The binder, a nanobody, covers a mostly helical surface on an Hpt domain-containing protein from Salinimonas. This surface is a hydrophobic patch with charged side chains along its rim.

Target sequence: MSDTPITFNREGALQRLMNNETLLNRILEIFFGQAETRLSDIRQDIQQGRYSDAQATTHGLKGSAGEVGAERLHRCLGDLEKALKENSAQAEELYKVAVVEYQQFSQQAR

Starting nanobody sequence: DVQLVESGGGLVQPGGSLRLSCAASESIADVFLLAWYRQGPGEQRELVAVIIGRTSTDYADSVKGRFTISRDNAKNMVYLLMSNLRPEDTAVYYCNRGSLEPWGQGTQVTVSS

A model of the two together, with the target as the first chain:
Amino acid sequence: MSDTPITFNREGALQRLMNNETLLNRILEIFFGQAETRLSDIRQDIQQGRYSDAQATTHGLKGSAGEVGAERLHRCLGDLEKALKENSAQAEELYKVAVVEYQQFSQQAR
Amino acid sequence: DVQLVESGGGLVQPGGSLRLSCAASESIADVFLLAWYRQGPGEQRELVAVIIGRTSTDYADSVKGRFTISRDNAKNMVYLLMSNLRPEDTAVYYCNRGSLEPWGQGTQVTVSS
């Protein structure tokens, strides 16, 4: 696959599901039903200094982003997770980047 | 990377049952998608069963009603319970996170009388 992540690699996600379009649509529905709550929880945990809790939620969201083909979001969440593990001041900025990438993915995949 | 190791395959007669196991090297509690795939002789790999989040499952039509996927987050295990096995279920079975991890060696299931 490409070394350059894209906003929504629908074809890649579909191929991983053996071209099951109905399953992809169901997986996307479940992803969107959970993603905004998870992003809100991450924000609150960062604001309260609970970086370990934020990291755990980020790890889960990163995995699901990869599975649905949200490649740029997946990369941003990986960077955010690393920053959270290191208690880096960059975590707040990386969170904002992840929100932007989520919004772009949502516009393409919904 | 989460390493996923399949086991529990074997030789079984038609109509028999078998439980496959998939051991994860790390916690799977936060893993969104876990799936079993299979590849029969001369065939392309196909999706057999998927568990999405904690409880949502889906199955290939060819195995629906006969196979059950489950996860045990405490043990970091994914299972595939196969019942009423048929010769066409003969394949190497793999587990993965929607093909995002490297494929393991799989576990061979052979259904033959």

Target residues L23, I27, I30 and F31 form the patch, with R16, M18, R26, S64 and E67 around it. The nanobody, numbered sequentially rather than by an antibody scheme, meets the patch with CDR1 and CDR2, while CDR3 lies against target R16 and E67. All structures and binding effects here, however believable, are computed and not measured. Each candidate is made from the incumbent, the best design so far, and compared with it.

## Candidate 1: T57L

Binder T57, in CDR2, makes a backbone hydrogen bond to target R26. With leucine here, the ranking is essentially unchanged and the starting design stays. L57 only grazes R26, which suggests that the original bond contributes little.

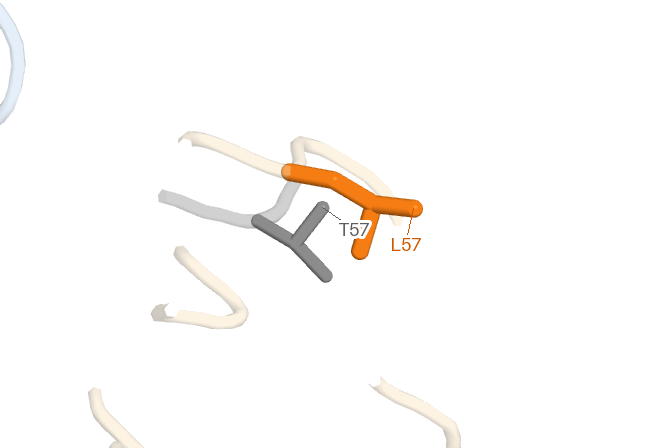
T57L, with the old side chain gray and the new one orange; target residues, blue in the close-ups, are too distant to appear here. The close-ups each come from a single predicted structure, whose polar contacts are dashed; the text goes by what most predictions agree on, which may be fewer bonds.

## Candidate 2: V50T/S56L

In CDR2, V50 rests on target L23, while S56 lightly brushes target R26 and I30. The pair ranks far worse and is dropped. No reliable binding pose emerges. A polar threonine may suit L23 poorly, but its effect cannot be separated from that of S56L.

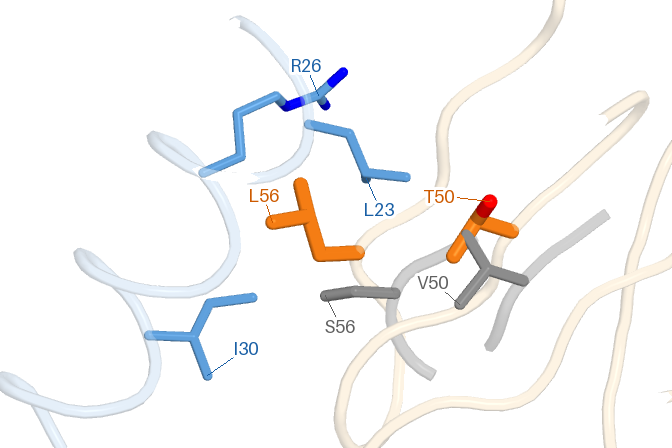
V50T/S56L with target L23, R26 and I30.

## Candidate 3: L33R/I52P

L33 in CDR1 lies against target I27 and E67, with a backbone hydrogen bond to the latter; I52 in CDR2 covers target I27 and I30. The change is computed to be highly unfavorable, and the binder cannot be placed with confidence. A charge beside the hydrophobic patch could be responsible, as could proline's restriction of the backbone.

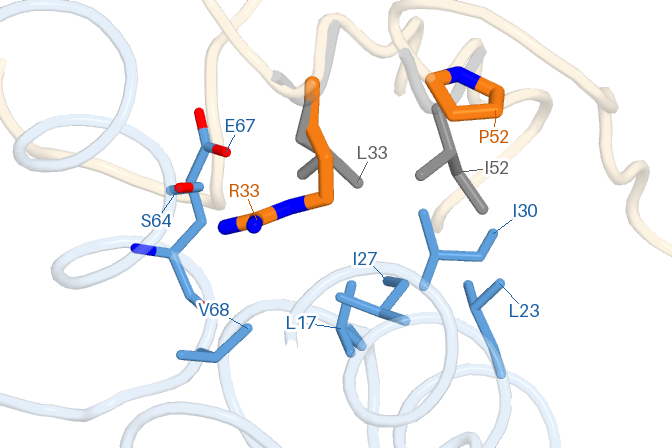
L33R/I52P laid onto the earlier design's pose, with target residues including I27, I30 and E67.

## Candidate 4: D58W/L100R

D58 in CDR2 contacts target L23, and L100 in CDR3 lies against target R16 and E67. This candidate ranks far better and becomes the incumbent.

W58 offers L23 a broad nonpolar ring, and R100 forms a salt bridge with E67, though it sits near the like charge of R16. Binder S99 gains a hydrogen bond to the R16 backbone, while binder L33 and Y37 lose their hydrogen bonds to the target and V50 leaves L23. Both new side chains plausibly match their partners better, but neither can take sole credit.

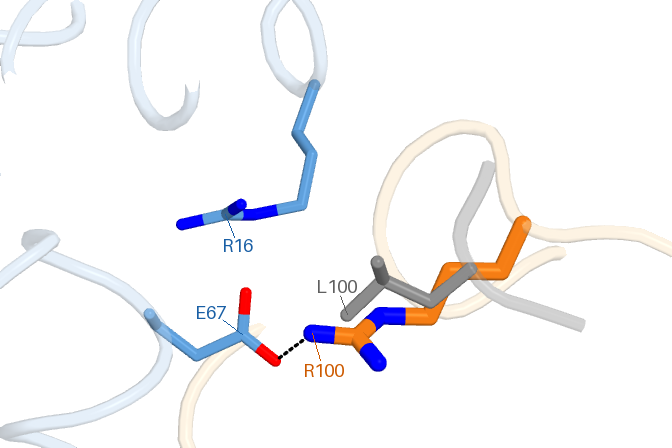
L100R with target R16 and E67, the old binder laid onto the new pose.

## Candidate 5: F32Y

In the incumbent, F32 of CDR1 sits against target I30, S64 and E67. Tyrosine is about equal by the score and is not adopted. It keeps those contacts and adds hydrogen bonds to the backbone of target I27 and F31. These may only repay the cost of taking its hydroxyl out of water.

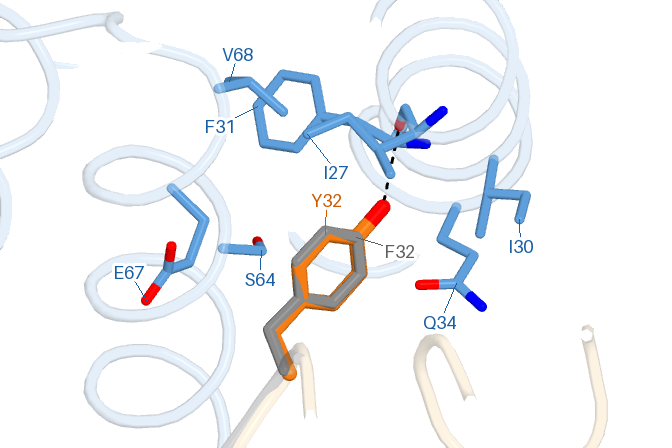
F32Y among target residues including I27, I30, F31, S64 and E67.

## Candidate 6: G98Q/S99E

Both positions are in CDR3: G98 hardly reaches target R16, whereas S99 leans on it and hydrogen-bonds to its backbone. The result is computed to be neutral, so the incumbent stays.

Q98 now contacts target R16 and E67, and E99 moves to target M18. Binder L33 regains its backbone bond to E67 and I52 reaches target R26, but R100 loses its salt bridge. Gains and losses may cancel.

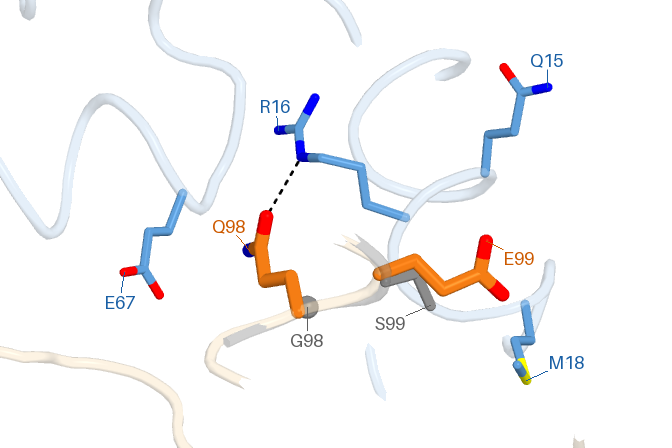
G98Q/S99E with target Q15, R16, M18 and E67.

## Candidate 7: D30N/F32P

Within CDR1, D30 touches target H59, and F32 meets target I30, S64 and E67. By the score, this candidate is far inferior. It has no dependable pose to inspect. Proline removes the aromatic ring and constrains the loop, a plausible cause, although D30N may contribute.

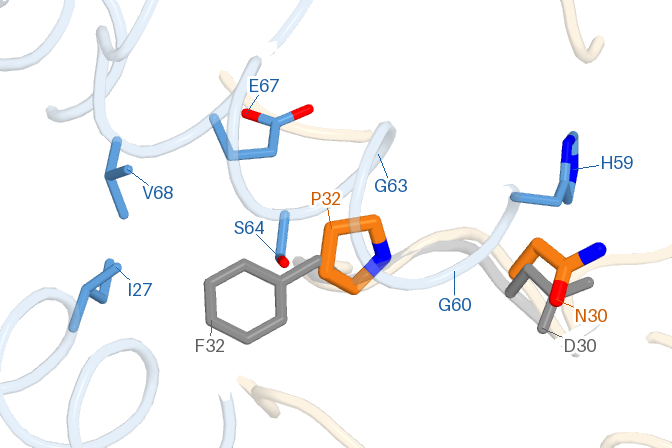
D30N/F32P laid onto the earlier design's pose, with target residues including H59, S64 and E67.

## Candidate 8: I52E

Binder I52 presses its hydrocarbon side chain against target I27 and I30. Glutamate at this CDR2 position ranks far worse. The binder adopts a different pose, in which E52 still touches both isoleucines and hydrogen-bonds to target S64. The likely problem is burying a carboxylate against a nonpolar surface.

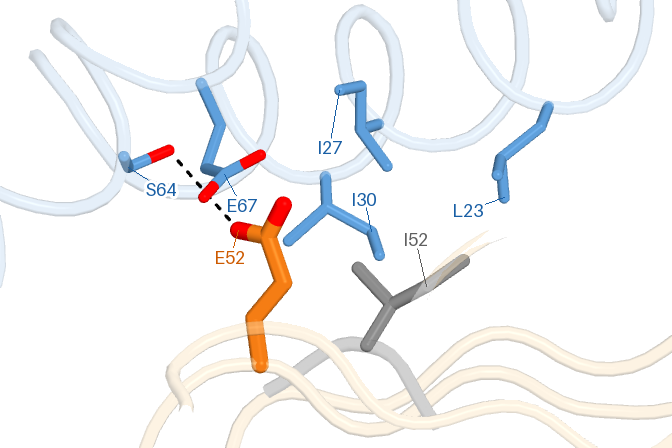
I52E with target L23, I27, I30, S64 and E67.

## Candidate 9: F32R/R97G

These mutations replace the CDR1 ring that contacts target I30, S64 and E67, and a CDR3 arginine salt-bridged to E67. Together they are computed to be strongly unfavorable. No trustworthy pose results. Glycine cannot form the bridge, and R32 would bring charge to the patch; either could matter.

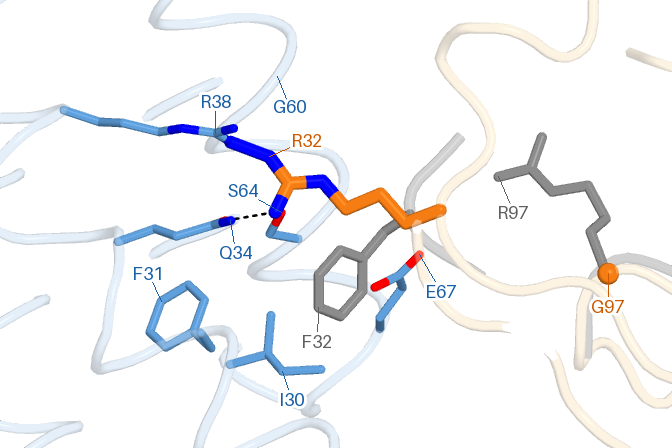
F32R/R97G with target residues including I30, F31, S64 and E67.

## Candidate 10: W58D/R100F

Binder W58 covers target L23, while R100 pairs with target E67 close to target R16. The candidate ranks worse, so W58 and R100 are retained.

D58 still touches L23 and forms a salt bridge with target R26, and F100 lies against R16 and E67. Binder L33 regains its backbone bond and V50 its L23 contact, but S99 loses its hydrogen bond. The new contacts apparently do not make up for the tryptophan and arginine together.

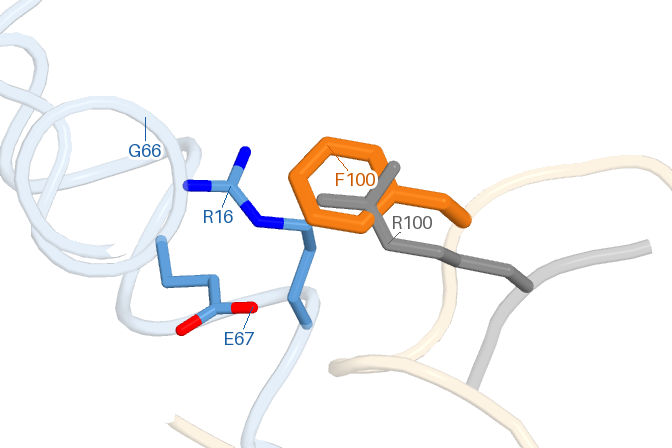
R100F with target R16, G66 and E67.

## Candidate 11: F32S/R97H

Binder F32 spans target I30, S64 and E67, and binder R97 pairs with the charge of E67. Replacing them gives a far inferior design by the score. S32 only skims S64 and E67, and H97 finds no lasting contact, although binder V50 returns to target L23. Lost packing at position 32, the lost salt bridge, or both may explain the drop.

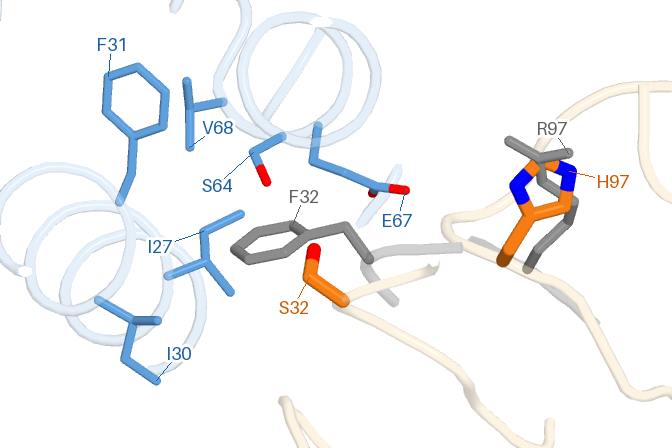
F32S/R97H with target residues including I30, S64 and E67.

## Candidate 12: L33I/S56N

L33 in CDR1 currently contacts target I27, and S56 in CDR2 contacts target I30. This pair is computed to be favorable and is carried forward in a new incumbent.

I33 keeps I27 and adds both packing and a backbone hydrogen bond with target E67, while N56 stays on I30. Isoleucine branches nearer the backbone and may seat CDR1 better, but N56 could share the credit.

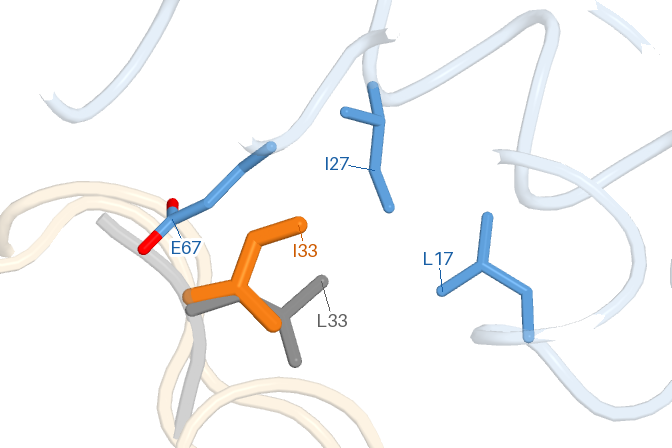
L33I with target L17, I27 and E67.

## Candidate 13: I33L/G98S

Binder I33 touches target I27 and E67, bonding to the latter through the backbone, and G98 in CDR3 just grazes target R16. The ranking hardly moves, and the incumbent stands. L33 keeps the packing without the bond; S98 hydrogen-bonds to E67, and binder R97 loses its salt bridge. This looks like an even exchange around E67.

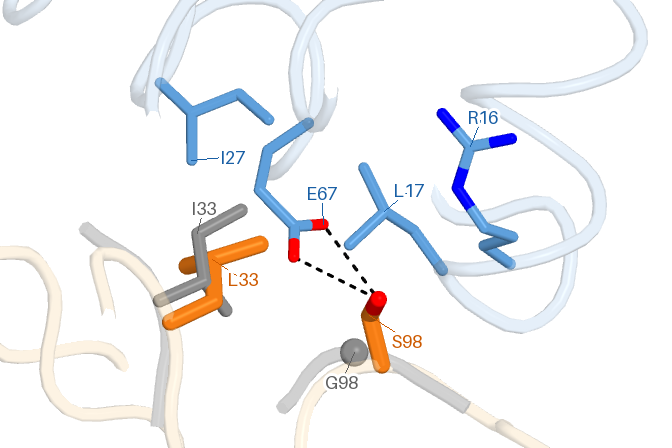
I33L/G98S with target R16, L17, I27 and E67.

## Candidate 14: F32H/T57Q

Binder F32 now nestles among target I27, I30, F31, S64 and V68, with a backbone hydrogen bond to E67. In CDR2, T57 has its backbone bond to target R26. The double mutation ranks far worse.

H32 keeps to S64 and E67, bond included, but loses the hydrophobic partners, and Q57 scarcely reaches R26. Since T57L lost the R26 bond without penalty, the smaller, more polar histidine is the likelier cause.

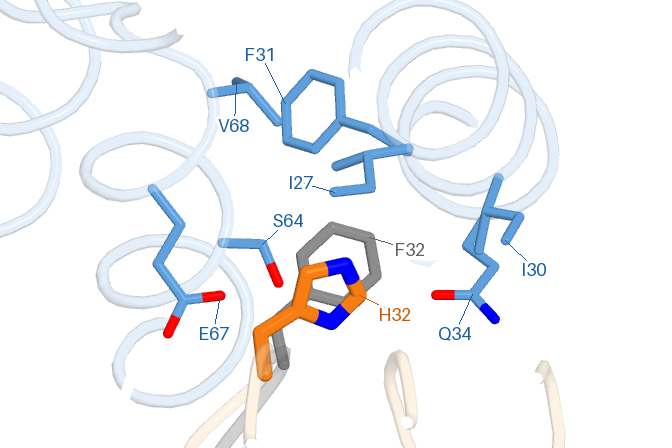
F32H with target residues including I27, I30, F31, S64 and E67.

## Candidate 15: G98N

Lacking a side chain, G98 in CDR3 makes only glancing contact with target R16. Asparagine is superior by the score, and this candidate becomes the incumbent.

N98 lies against target R16 and E67 and hydrogen-bonds to E67, while binder R97 gives up its salt bridge. Asparagine may suit the site by combining packing with a hydrogen bond. Glutamine and serine each supplied only one of these, though both came with a second mutation.

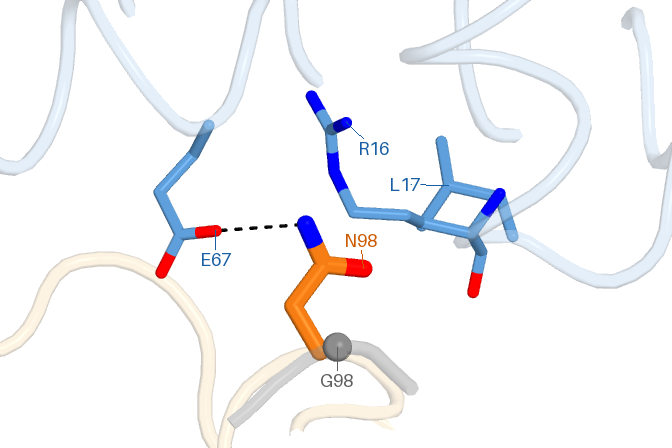
G98N with target R16, L17 and E67.

## Candidate 16: I52W/N56M

In CDR2, I52 contacts target R26, I27 and I30, and N56 also touches I30. The candidate ranks level with the incumbent and is not kept. W52 extends the contacts to target L23, M56 stays on I30, and binder L47 reaches target M18, but N98 loses its packing against target E67. Extra nonpolar bulk seems tolerated without being rewarded.

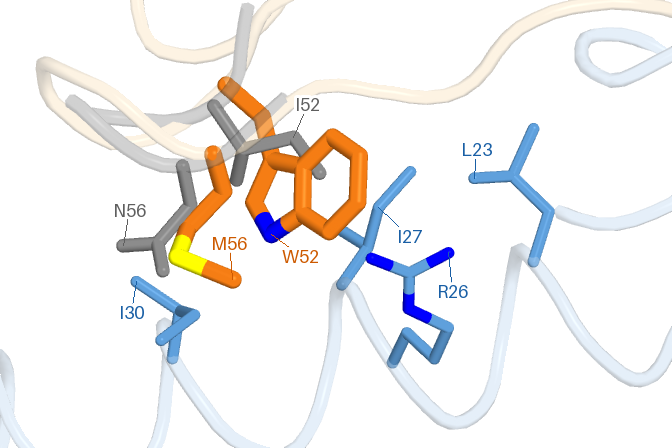
I52W/N56M with target L23, R26, I27 and I30.

## Candidate 17: F32L/R100N

Binder F32 contacts target I27, I30, F31, S64 and E67, and binder R100 is salt-bridged to E67. The pair is computed to be unfavorable.

L32 keeps all those partners except E67, while N100 merely brushes target R16. Binder N98 loses its hold on E67, and S99 its hydrogen bond. A new salt bridge from binder D30 to target R38 and hydrogen bonds from binder I33 and Y37 do not compensate. Loosened CDR3 contacts are a plausible cause, though the missing ring may also count.

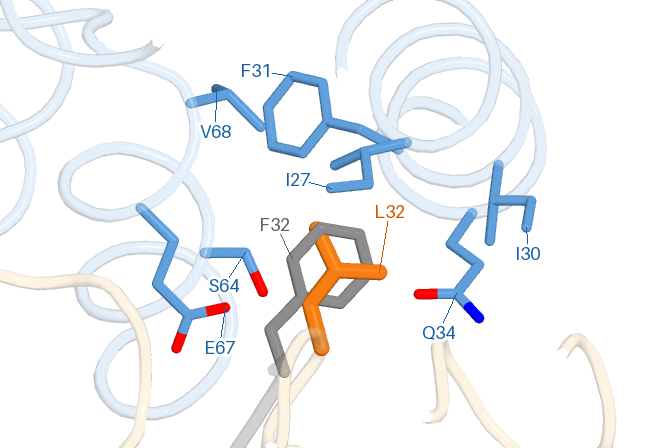
F32L with target residues including I27, I30, F31, S64 and E67.

## Candidate 18: F32T

Here the only change is to the CDR1 ring that lies against target I27, I30, F31, S64 and E67. Threonine ranks far worse. It makes only faint contact with target G63, S64 and E67, and binder I52 slips off target R26. A small polar side chain apparently cannot fill this hydrophobic site.

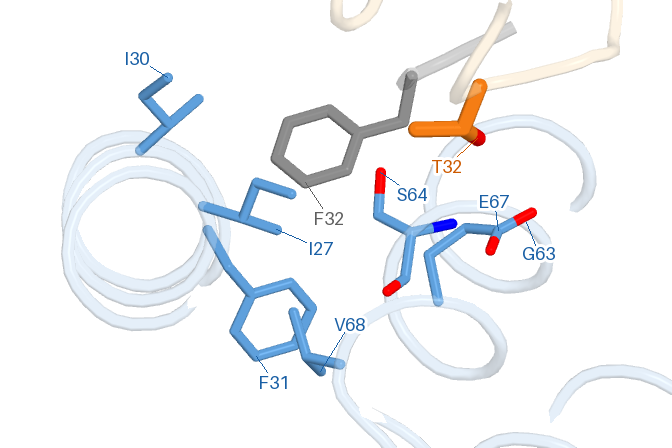
F32T with target residues including I27, I30, F31, G63, S64 and E67.

## The resulting design and what the target favors

The best design is candidate 15, which carries L33I/S56N/D58W/G98N/L100R. It ranks far better than the start, and its interface is predicted with confidence.

Final sequence: DVQLVESGGGLVQPGGSLRLSCAASESIADVFILAWYRQGPGEQRELVAVIIGRTNTWYADSVKGRFTISRDNAKNMVYLLMSNLRPEDTAVYYCNRNSREPWGQGTQVTVSS

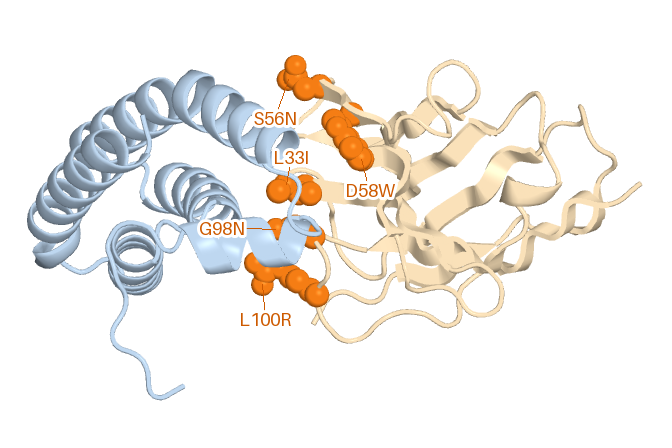
The final complex, with the target pale blue, the binder pale orange and side chains that differ from the start as orange spheres.

The predictions favor nonpolar cover for the target's hydrophobic patch. Binder position 32 does best with phenylalanine or tyrosine against target I27, I30 and F31, and position 52 suits a hydrophobic side chain such as isoleucine. Isoleucine at 33 beside target I27 and tryptophan at 58 over target L23 are also favored, though each arrived with a partner mutation.

At target R16 and E67, the predictions favor polar CDR3 side chains: asparagine at 98 and, on evidence from paired mutations, arginine at 100. The salt bridge from binder R97 appears dispensable when N98 engages E67.

For predicted binding, the clearest things to avoid are a small polar residue at 32 and a negative charge at 52. Proline at either position and arginine at 32 or 33 are also suspect, and an added hydrogen bond or extra bulk is not enough by itself to improve a design.